# Mutating an antibody Fv against formate dehydrogenase

The target was bacterial formate dehydrogenase: MREGAMLVVKEKRNRVQGLKDLLKGLLEKDVVKALLVPMRIPSGESFAHVLTREAALVDDAWPIPPVMTVQGARVVSKLTRKGPVDKPTAVVLRPCELRAMRELIKLNQVKPEGLLTISFDCQGPTL

The starting Fv, with heavy (H:) and light (L:) chains each numbered sequentially, was: VH: EVQLQESGPGLVKPSQSLSLTCTVTGYSINSFAEWNWLRQLPGNKLEWMGYINLVDNTYYNPSLKRRISITRDTSKNQFFLQLNSVTTEDTATYYCARLLDFFSDDSSYWGQGTSVTVSS VL: DIQMTQTTSSLSASLGDRVTISCRASQDVGDFLNWYQQKPDGTVKLLIYYASKLKSGVPSRFSGSGSGTDYSLTISNLDQDDIATYFCQQDDDYPLTFGGGTKLEIK

The two are predicted to dock like this:
């Protein structure tokens, strides 16, 4: 079975800049071809997943956003119905979005091959 | 199982560079992990020096920033410490380690430590 | 930098005793607080992470507690193998910093 790779951030860490630098490095070193990560919408009040191939844009990313109005698993579904164009593509999802994506995989609405999924292990206090 | 082993000279003259190697067995350093250098100065003073990750991001203790360099060679499964312009205050036991990071459950592995003396 | 303080530098106790080692951070570290054991030969091992979680393979007589700025390591039923120096370490923010250590001796 060709499943996408999955990484879960262990223990909530108060080191968000280190995570952003890692995601940027994944693009710079061609470990992944593209990154799907939350970014602030121009209105400034909400966040949406943005697909980027440009490492410099990761500086504006919010890997752990305070709120999301659009379910990230549905964005992954739309971008990967036939598998991701850029392989590998890293996707950063909240735990609820990861659970939703797993259900969409079972329903054949997400093709996980070529995805590197990065999610979080939630620990009480909000980041 | 994962083992880390420091190697390098035990004696370095002031103003020269200290170079140490950490050899990792049982686990690839080309992985989602942070590979750290630490040292223990006289008086039980443990100091985190910095780390390198799989994409060559480096983070250094600001106290060492202009003198420290951490690099790696994935083909040998090794990572390296270079500390420039050493003084007697750099005399310490040096450790390489995998500390807890974004992707570790409870993985922490330390080398045995290597003693380095800076003396004329 | 976050300063970690262990005010007790050494501690003497008897086999079977229960001891508590204290650690104070200069600011709230959000339970990102680890405890390490350094044996006399220099060997370092993780005991406790995230303030209270026991590393796999560590005896349950070790426990961690605390929050915010004040943390403790408790060792119950002291054993000869517990002769070591114990360090707290925060990983909430860079640079990572350690306490000064508490040396435990058995009478």
């Amino acid at each position: 079975m060709r499943e996408g790779a999955m990484l879960v951030v262990k223990e909530k860490r108060n080191r968000v800049q280190g995570l952003k630098d890692l995601l940027k490095g994944l693009l710079e070193k061609d470990v992944v071809k593209a990154l799907l990560v939350p970014m602030r919408i121009p209105s400034g009040e909400s966040f949406a997943h943005v697909l980027t191939r440009e490492a410099a844009l990761v500086d504006d990313a919010w890997p752990i956003p305070p709120v999301m109005t659009v379910q990230g698993a549905r964005v992954v579904s739309k971008l990967t119905r036939k598998g991701p164009v850029d392989k590998p593509t890293a996707v950063v999802l909240r735990p609820c979005e990861l659970r939703a994506m797993r259900e969409l995989i079972k329903l054949n609405q997400v093709k996980p091959e070529g995805l590197l999924t990065i999610s979080f292990d939630c620990q009480g206090p909000t980041l | 199982e994962v083992q880390l082993q420091e190697s390098g000279p035990g004696l370095v003259k002031p103003s020269q560079s200290l170079s140490l190697t950490c050899t990792v067995t049982g686990y690839s350093i080309n992985s989602f992990a942070e590979w750290n250098w630490l040292r223990q100065l006289p008086g039980n003073k443990l100091e985190w020096m910095g780390y390198i990750n799989l994409v060559d991001n480096t983070y250094y203790n600001p106290s060492l920033k202009r003198r420290i360099s951490i690099t790696r060679d994935t083909s040998k499964n090794q990572f390296f410490l270079q500390l420039n312009s050493v003084t007697t205050e750099d005399t310490a036991t040096y450790y390489c380690a995998r500390l807890l990071d974004f992707f570790s459950d409870d993985s922490s592995y330390w080398g045995q430590g290597t003693s380095v003396t800076v003396s004329s | 930098d976050i300063q970690m303080t262990q005010t007790t530098s050494s501690l003497s106790a008897s086999l079977g005793d229960r001891v508590t080692i204290s650690c104070r951070a200069s600011q709230d570290v959000g339970d990102f607080l680890n405890w390490y054991q350094q044996k006399p030969d220099g060997t370092v091992k993780l005991l406790i992470y995230y303030a209270s979680k026991l590393k796999s393979g560590v005896p349950s007589r070790f426990s961690g507690s605390g929050s915010g700025t004040d943390y403790s390591l408790t060792i119950s039923n002291l054993d000869q193998d517990d002769i070591a120096t114990y360090f707290c370490q925060q990983d909430d923010d860079y640079p990572l910093t350690f306490g000064g250590g508490t040396k435990l001796e058995i009478k």

All structures and binding outcomes described here came from computation, and none was measured.

Round 1. The mutations were F to V at position H:102, F to L at position L:32 and Y to H at position L:94. Our calculations indicated that together they favored complex formation with the target. In CDR-H3, H:F102 had rested against target V9, R15, G18 and L19. The smaller valine kept V9 and the main-chain hydrogen bond to target K10. L:L32 held target K12 but released R13, which now lay against L:D92. L:H94 lost the tyrosine's hydrogen bond to target R15, H:E34 lost its salt bridge to the same arginine, and H:F103 left target V9. These changes, mostly losses, did not explain the gain. The variant became the current lead, carrying all three mutations forward.

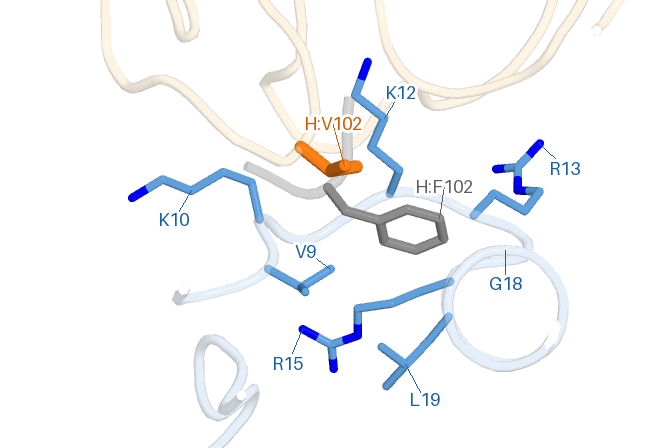
F to V at position H:102, with the old side chain gray, the new one orange, and target residues including V9, K10 and R15 blue. The close-ups each come from a single predicted structure, whose polar contacts are dashed; the text counts only contacts that most of the models share.

Round 2. This variant combined V to E at position H:102, S to E at H:104, V to I at L:29 and D to Y at L:92. Its predicted recognition of the target was poorer than that of the current lead, which stayed in place. H:E102 lost both the packing against target V9 and the main-chain bond to K10, suggesting that a carboxylate suited this nonpolar spot poorly. L:Y92 traded a salt bridge with target R13 for a main-chain bond and added contact with K12, while L:D28 lost its own bond to R13. H:E104 only grazed the target, and L:I29 made no lasting contact.

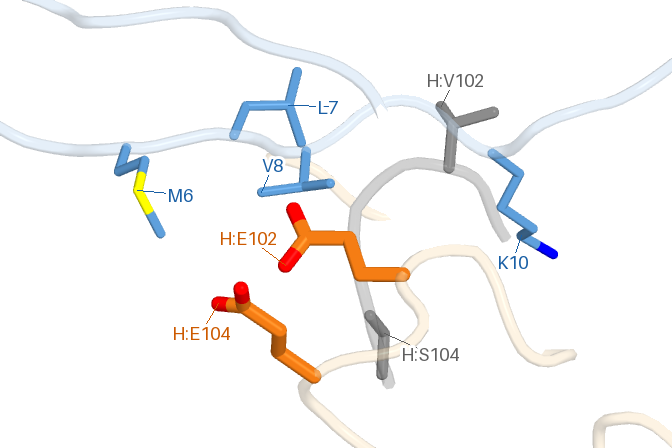
V to E at H:102 and S to E at H:104 near target M6, L7, V8 and K10, with the old binder overlaid on the new pose.

Round 3. The heavy chain received L to H at position H:54, N to W at H:57, D to N at H:101 and V to T at H:102. Predicted binding strength seemed far lower than for the current lead, and none was kept. No reliable pose emerged, so the new contacts were unknown. H:N57 had sat against target D21, where tryptophan may have been too bulky, and threonine put a hydroxyl on the side chain that had met target V9.

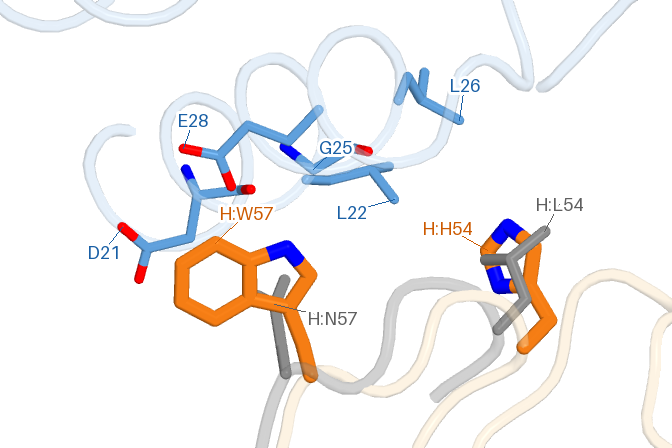
N to W at H:57 and L to H at H:54, overlaid on the earlier pose near target D21, L22, G25 and L26.

Round 4. Next came L to Q at position H:100, D to Q at H:101, D to W at L:92 and D to E at L:93. Our calculations indicated that this set strongly disfavored complex formation, and it was dropped. L:D92 had formed a salt bridge with target R13, while the other three had only brushed target K10, K12 or N14. The variant could not be placed with confidence, but removing two negative charges beside this basic stretch was a plausible cost.

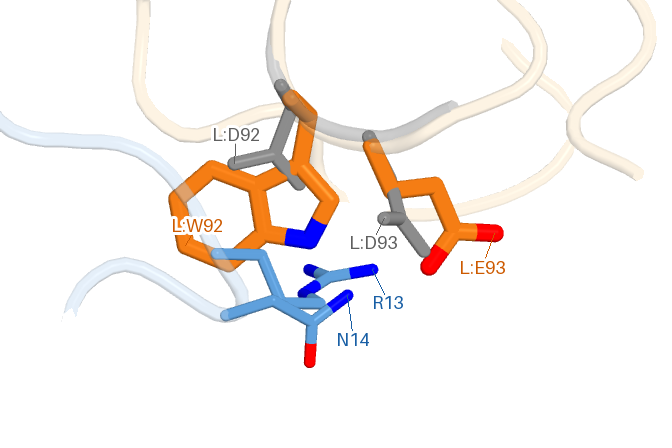
D to W at L:92 and D to E at L:93, overlaid on the earlier pose near target R13 and N14.

Round 5. The mutations were L to Y at position H:100, D to W at H:105, D to W at L:28 and L to R at L:32. In this variant, modelled recognition was far poorer than in the current lead, which was retained. H:D105 had paired with target K10, L:D28 had hydrogen-bonded to R13, and L:L32 had leaned on K12. The new arrangement was uncertain, although losing two acids and bringing an arginine toward target K12 probably worked against the target's positive charge.

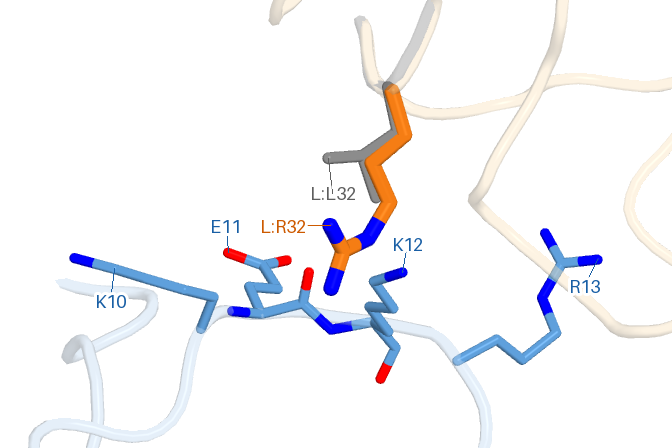
L to R at L:32, overlaid on the earlier pose near target K10, E11, K12 and R13.

Round 6. This round joined F to L at position H:32, L to Y at H:100 and D to N at L:92. Computed binding strength seemed far lower than for the current lead, so the set was discarded. In CDR-H1, H:F32 had covered target L7, L26 and L116, whereas leucine only skimmed L22 and L116, perhaps being too small to span that hydrophobic patch. L:N92 lost the salt bridge to target R13, and H:Y100 found no stable partner. H:E34 regained target R15, but H:V102 lost its main-chain bond to K10 and H:N57 its packing against D21.

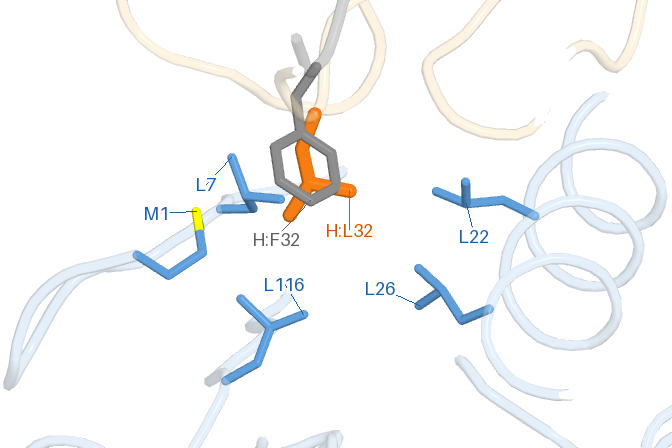
F to L at H:32, with target M1, L7, L22, L26 and L116.

Round 7. The variant carried S to D at position H:104, Y to V at L:50 and D to P at L:93. Our calculations indicated that it strongly disfavored complex formation, leaving the current lead unchanged. H:S104 and L:Y50 had made only glancing contact with target K10, as had L:D93 with N14. With no dependable structure for the variant, these slight contacts did not explain so large a drop.

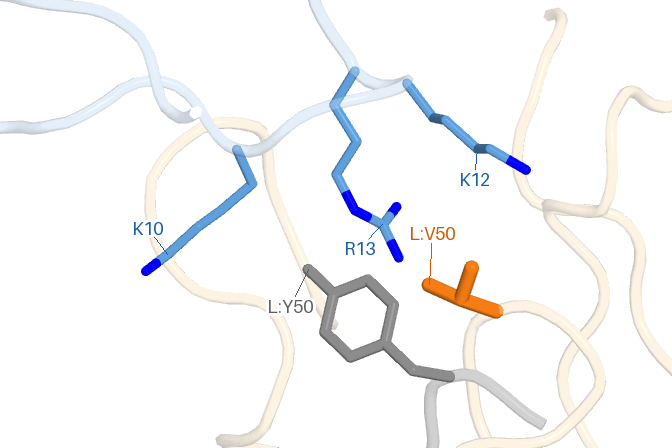
Y to V at L:50, with target K10, K12 and R13.

Round 8. Here the mutations were L to F at position H:54, D to Y at H:56, D to Y at H:101 and Y to K at L:50. Predicted recognition was far poorer than in the current lead, and none went forward. H:D56 had formed a salt bridge with target K29, which tyrosine could not reproduce. H:D101 and L:Y50 had both bordered target K10, so the shift toward positive charge may also have hurt. The pose was too uncertain to check either idea.

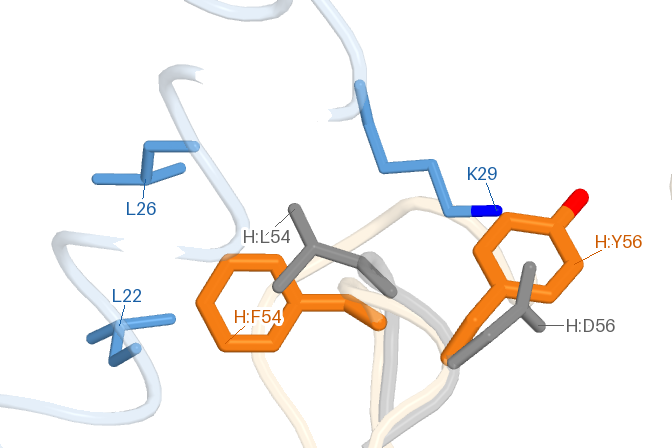
L to F at H:54 and D to Y at H:56, overlaid on the earlier pose near target L22, L26 and K29.

Round 9. I to N at position H:29 and L to I at H:54 accompanied V to E at H:102 and S to E at H:104. Expected binding strength was far lower than for the current lead, which stood. No convincing pose was found. H:V102 had been the only firm contact among the four, holding target V9 and K10. The same two glutamates had appeared in round 2, which cast suspicion on them without separating their effects from those of the other mutations.

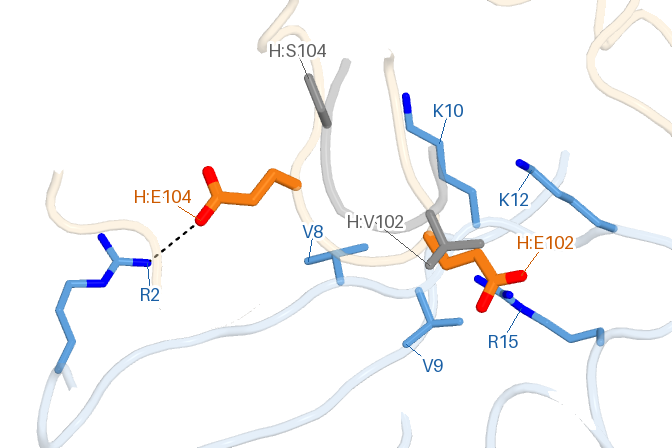
V to E at H:102 and S to E at H:104, with target residues including V8, V9, K10 and R15.

Round 10. The next set was Y to N at position H:59, F to H at H:103 and D to K at L:91. By our calculations it strongly disfavored complex formation, and it was set aside. H:Y59 had hydrogen-bonded to target D21, H:F103 had lain against L7 and L22, and L:D91 had formed a salt bridge with K12. The new contacts could not be assigned, but the charge reversal at L:91 likely turned attraction into repulsion.

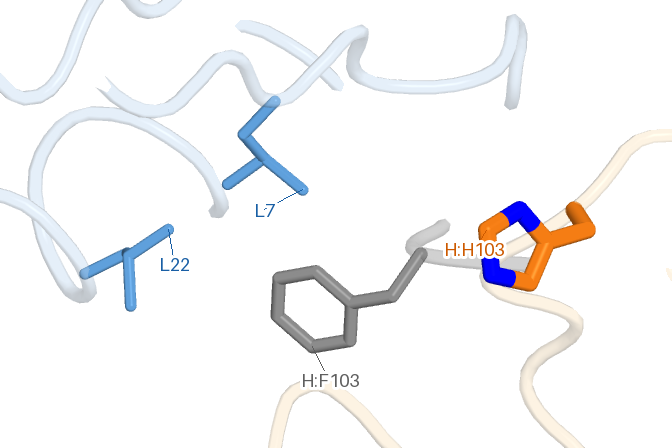
F to H at H:103, overlaid on the earlier pose near target L7 and L22.

Round 11. This variant had L to E at position H:54, L to F at H:100 and D to F at L:28. Its computed recognition of the target was far poorer than that of the current lead, so it was not adopted. Its placement remained unresolved. H:L54 had been at the edge of target L22, a nonpolar neighbor that may have suited glutamate poorly. H:L100 had only grazed target K12, and the bond between L:D28 and target R13 had involved backbone, so the old contacts offered little further explanation.

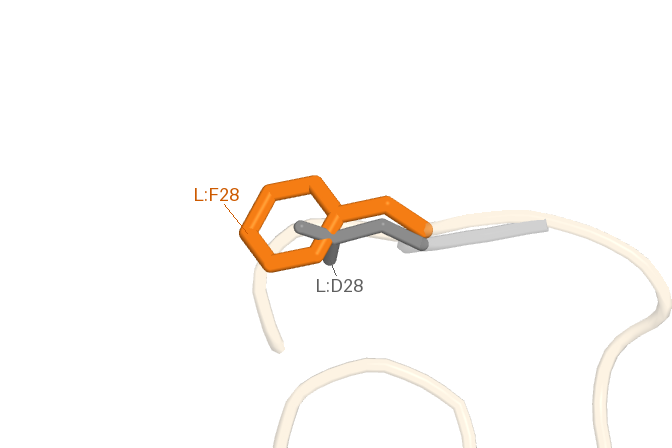
D to F at L:28, overlaid on the earlier pose, with no target residue near enough to draw.

Round 12. The mutations were F to I at position H:32, V to T at H:55 and D to Y at L:91. Modelled binding strength seemed far lower than for the current lead, which was kept. All three sites had been engaged, H:F32 with target L7, L26 and L116, H:V55 with helical G25, L26 and K29, and L:D91 with K12. Without a trustworthy pose, the missing ring, the added hydroxyl and the lost charge all remained possible causes.

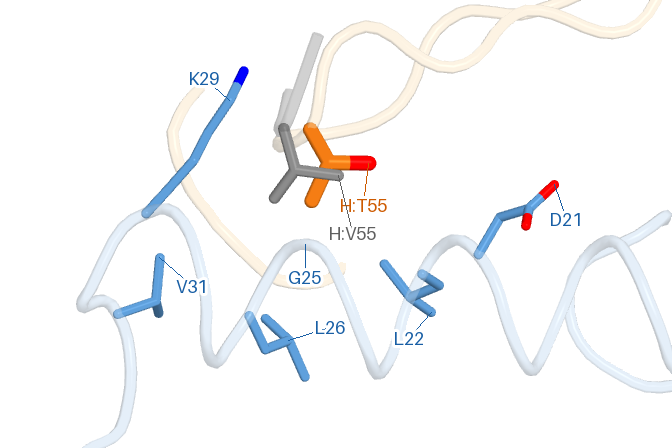
V to T at H:55, with target residues including L22, G25, L26 and K29.

Round 13. This round combined N to Y at position H:57, Y to T at H:59 and F to I at H:103. Our calculations indicated that it strongly disfavored complex formation, and the current lead remained. In a shifted pose, H:Y57 spread across target D21, K24, G25 and E28 and hydrogen-bonded to K24, while H:T59 kept a bond to D21. However, H:I103 left target L7 and L22, and both H:F32 and H:V55 lost L26. The added contacts apparently did not repay the lost hydrophobic packing.

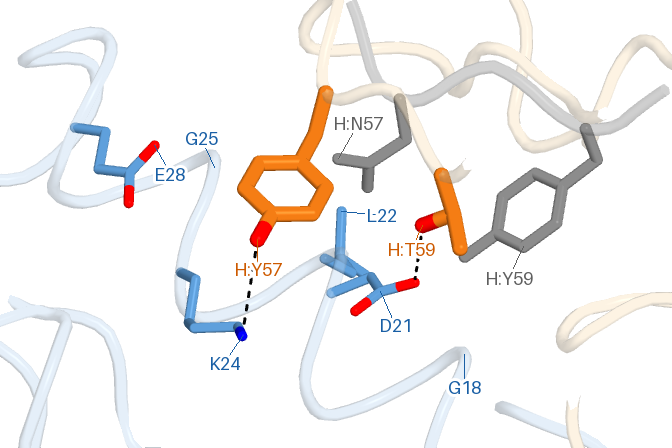
N to Y at H:57 and Y to T at H:59, with target residues including D21, K24, G25 and E28.

Round 14. The variant carried N to L at position H:57, D to Y at H:101 and D to A at L:92. Predicted recognition was far poorer than in the current lead, and the mutations were dropped. H:N57 had contacted target D21, H:D101 had lain near K10 and K12, and L:D92 had paired with R13. No clear pose resulted. As in round 4, removing two acids beside the basic stretch may have been responsible.

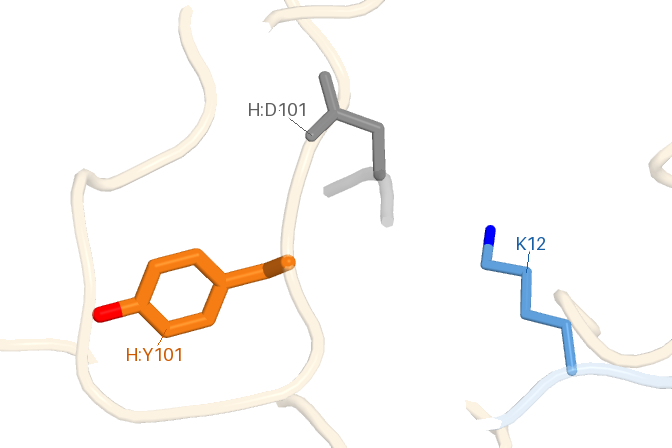
D to Y at H:101, overlaid on the earlier pose near target K12.

Round 15. The mutations were Y to D at position H:59, F to P at H:103, L to D at L:32 and D to T at L:92. Predicted binding strength seemed higher than for the current lead, and all four were carried forward. The pose shifted, and L:D32 formed salt bridges with target K10 and K12, where leucine had simply rested on K12. L:T92 gave up target R13 for a hydrogen bond to K12 and backbone-mediated bonds with N14 and R15. H:D59 lost target D21, H:P103 left L7 and L22, and H:V102 lost its main-chain bond to K10. Meanwhile H:F32 gained target M6, and H:V55 and H:N57 engaged L22. Better charge pairing plausibly outweighed the losses, though no mutation was tested alone.

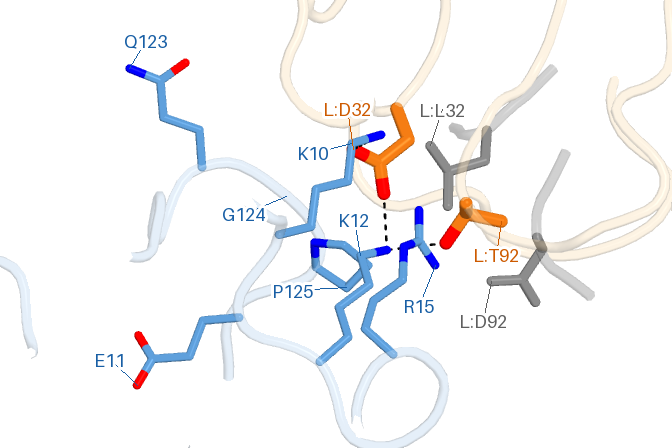
D to T at L:92 and L to D at L:32, with target residues including K10, E11, K12 and R15.

The best design combined the mutations of rounds 1 and 15, and was predicted to bind far better than the start, with a confidently modelled interface: VH: EVQLQESGPGLVKPSQSLSLTCTVTGYSINSFAEWNWLRQLPGNKLEWMGYINLVDNTDYNPSLKRRISITRDTSKNQFFLQLNSVTTEDTATYYCARLLDVPSDDSSYWGQGTSVTVSS VL: DIQMTQTTSSLSASLGDRVTISCRASQDVGDDLNWYQQKPDGTVKLLIYYASKLKSGVPSRFSGSGSGTDYSLTISNLDQDDIATYFCQQDTDHPLTFGGGTKLEIK

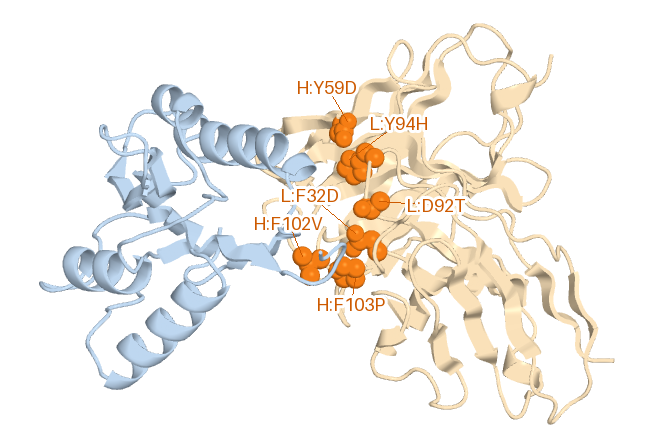
The final complex, with the target pale blue, the binder pale orange and side chains that differ from the start as orange spheres.

The predictions favored a binder that served two kinds of surface. For the target's nonpolar residues, they favored an aromatic ring at H:32 over M6, L7 and L26, and compact hydrophobic side chains at H:55, against the helix at L22 to L26, and at H:102, against the strand at V8 to K10. A small polar H:N57 added a bond to the backbone of target L22.

For the target's basic residues, they favored acids. L:D32 paired with target K10 and K12, L:D91 with K10, H:D101 with R15 and H:D56 with K29, while L:T92 and L:D93 supplied hydrogen bonds around N14. Neither the ring at H:103 nor the charge at L:92 was indispensable.

The predictions disfavored variants with positive charge at L:32, L:50 or L:91, glutamate at H:102, no acid at H:101 or no ring at H:32, as well as every variant that altered H:L54 or H:L100. Since mutations always came in groups, these preferences were inferences, but they pointed toward matching the target's positive charge while keeping its hydrophobic patch covered, and away from adding bulky aromatic side chains.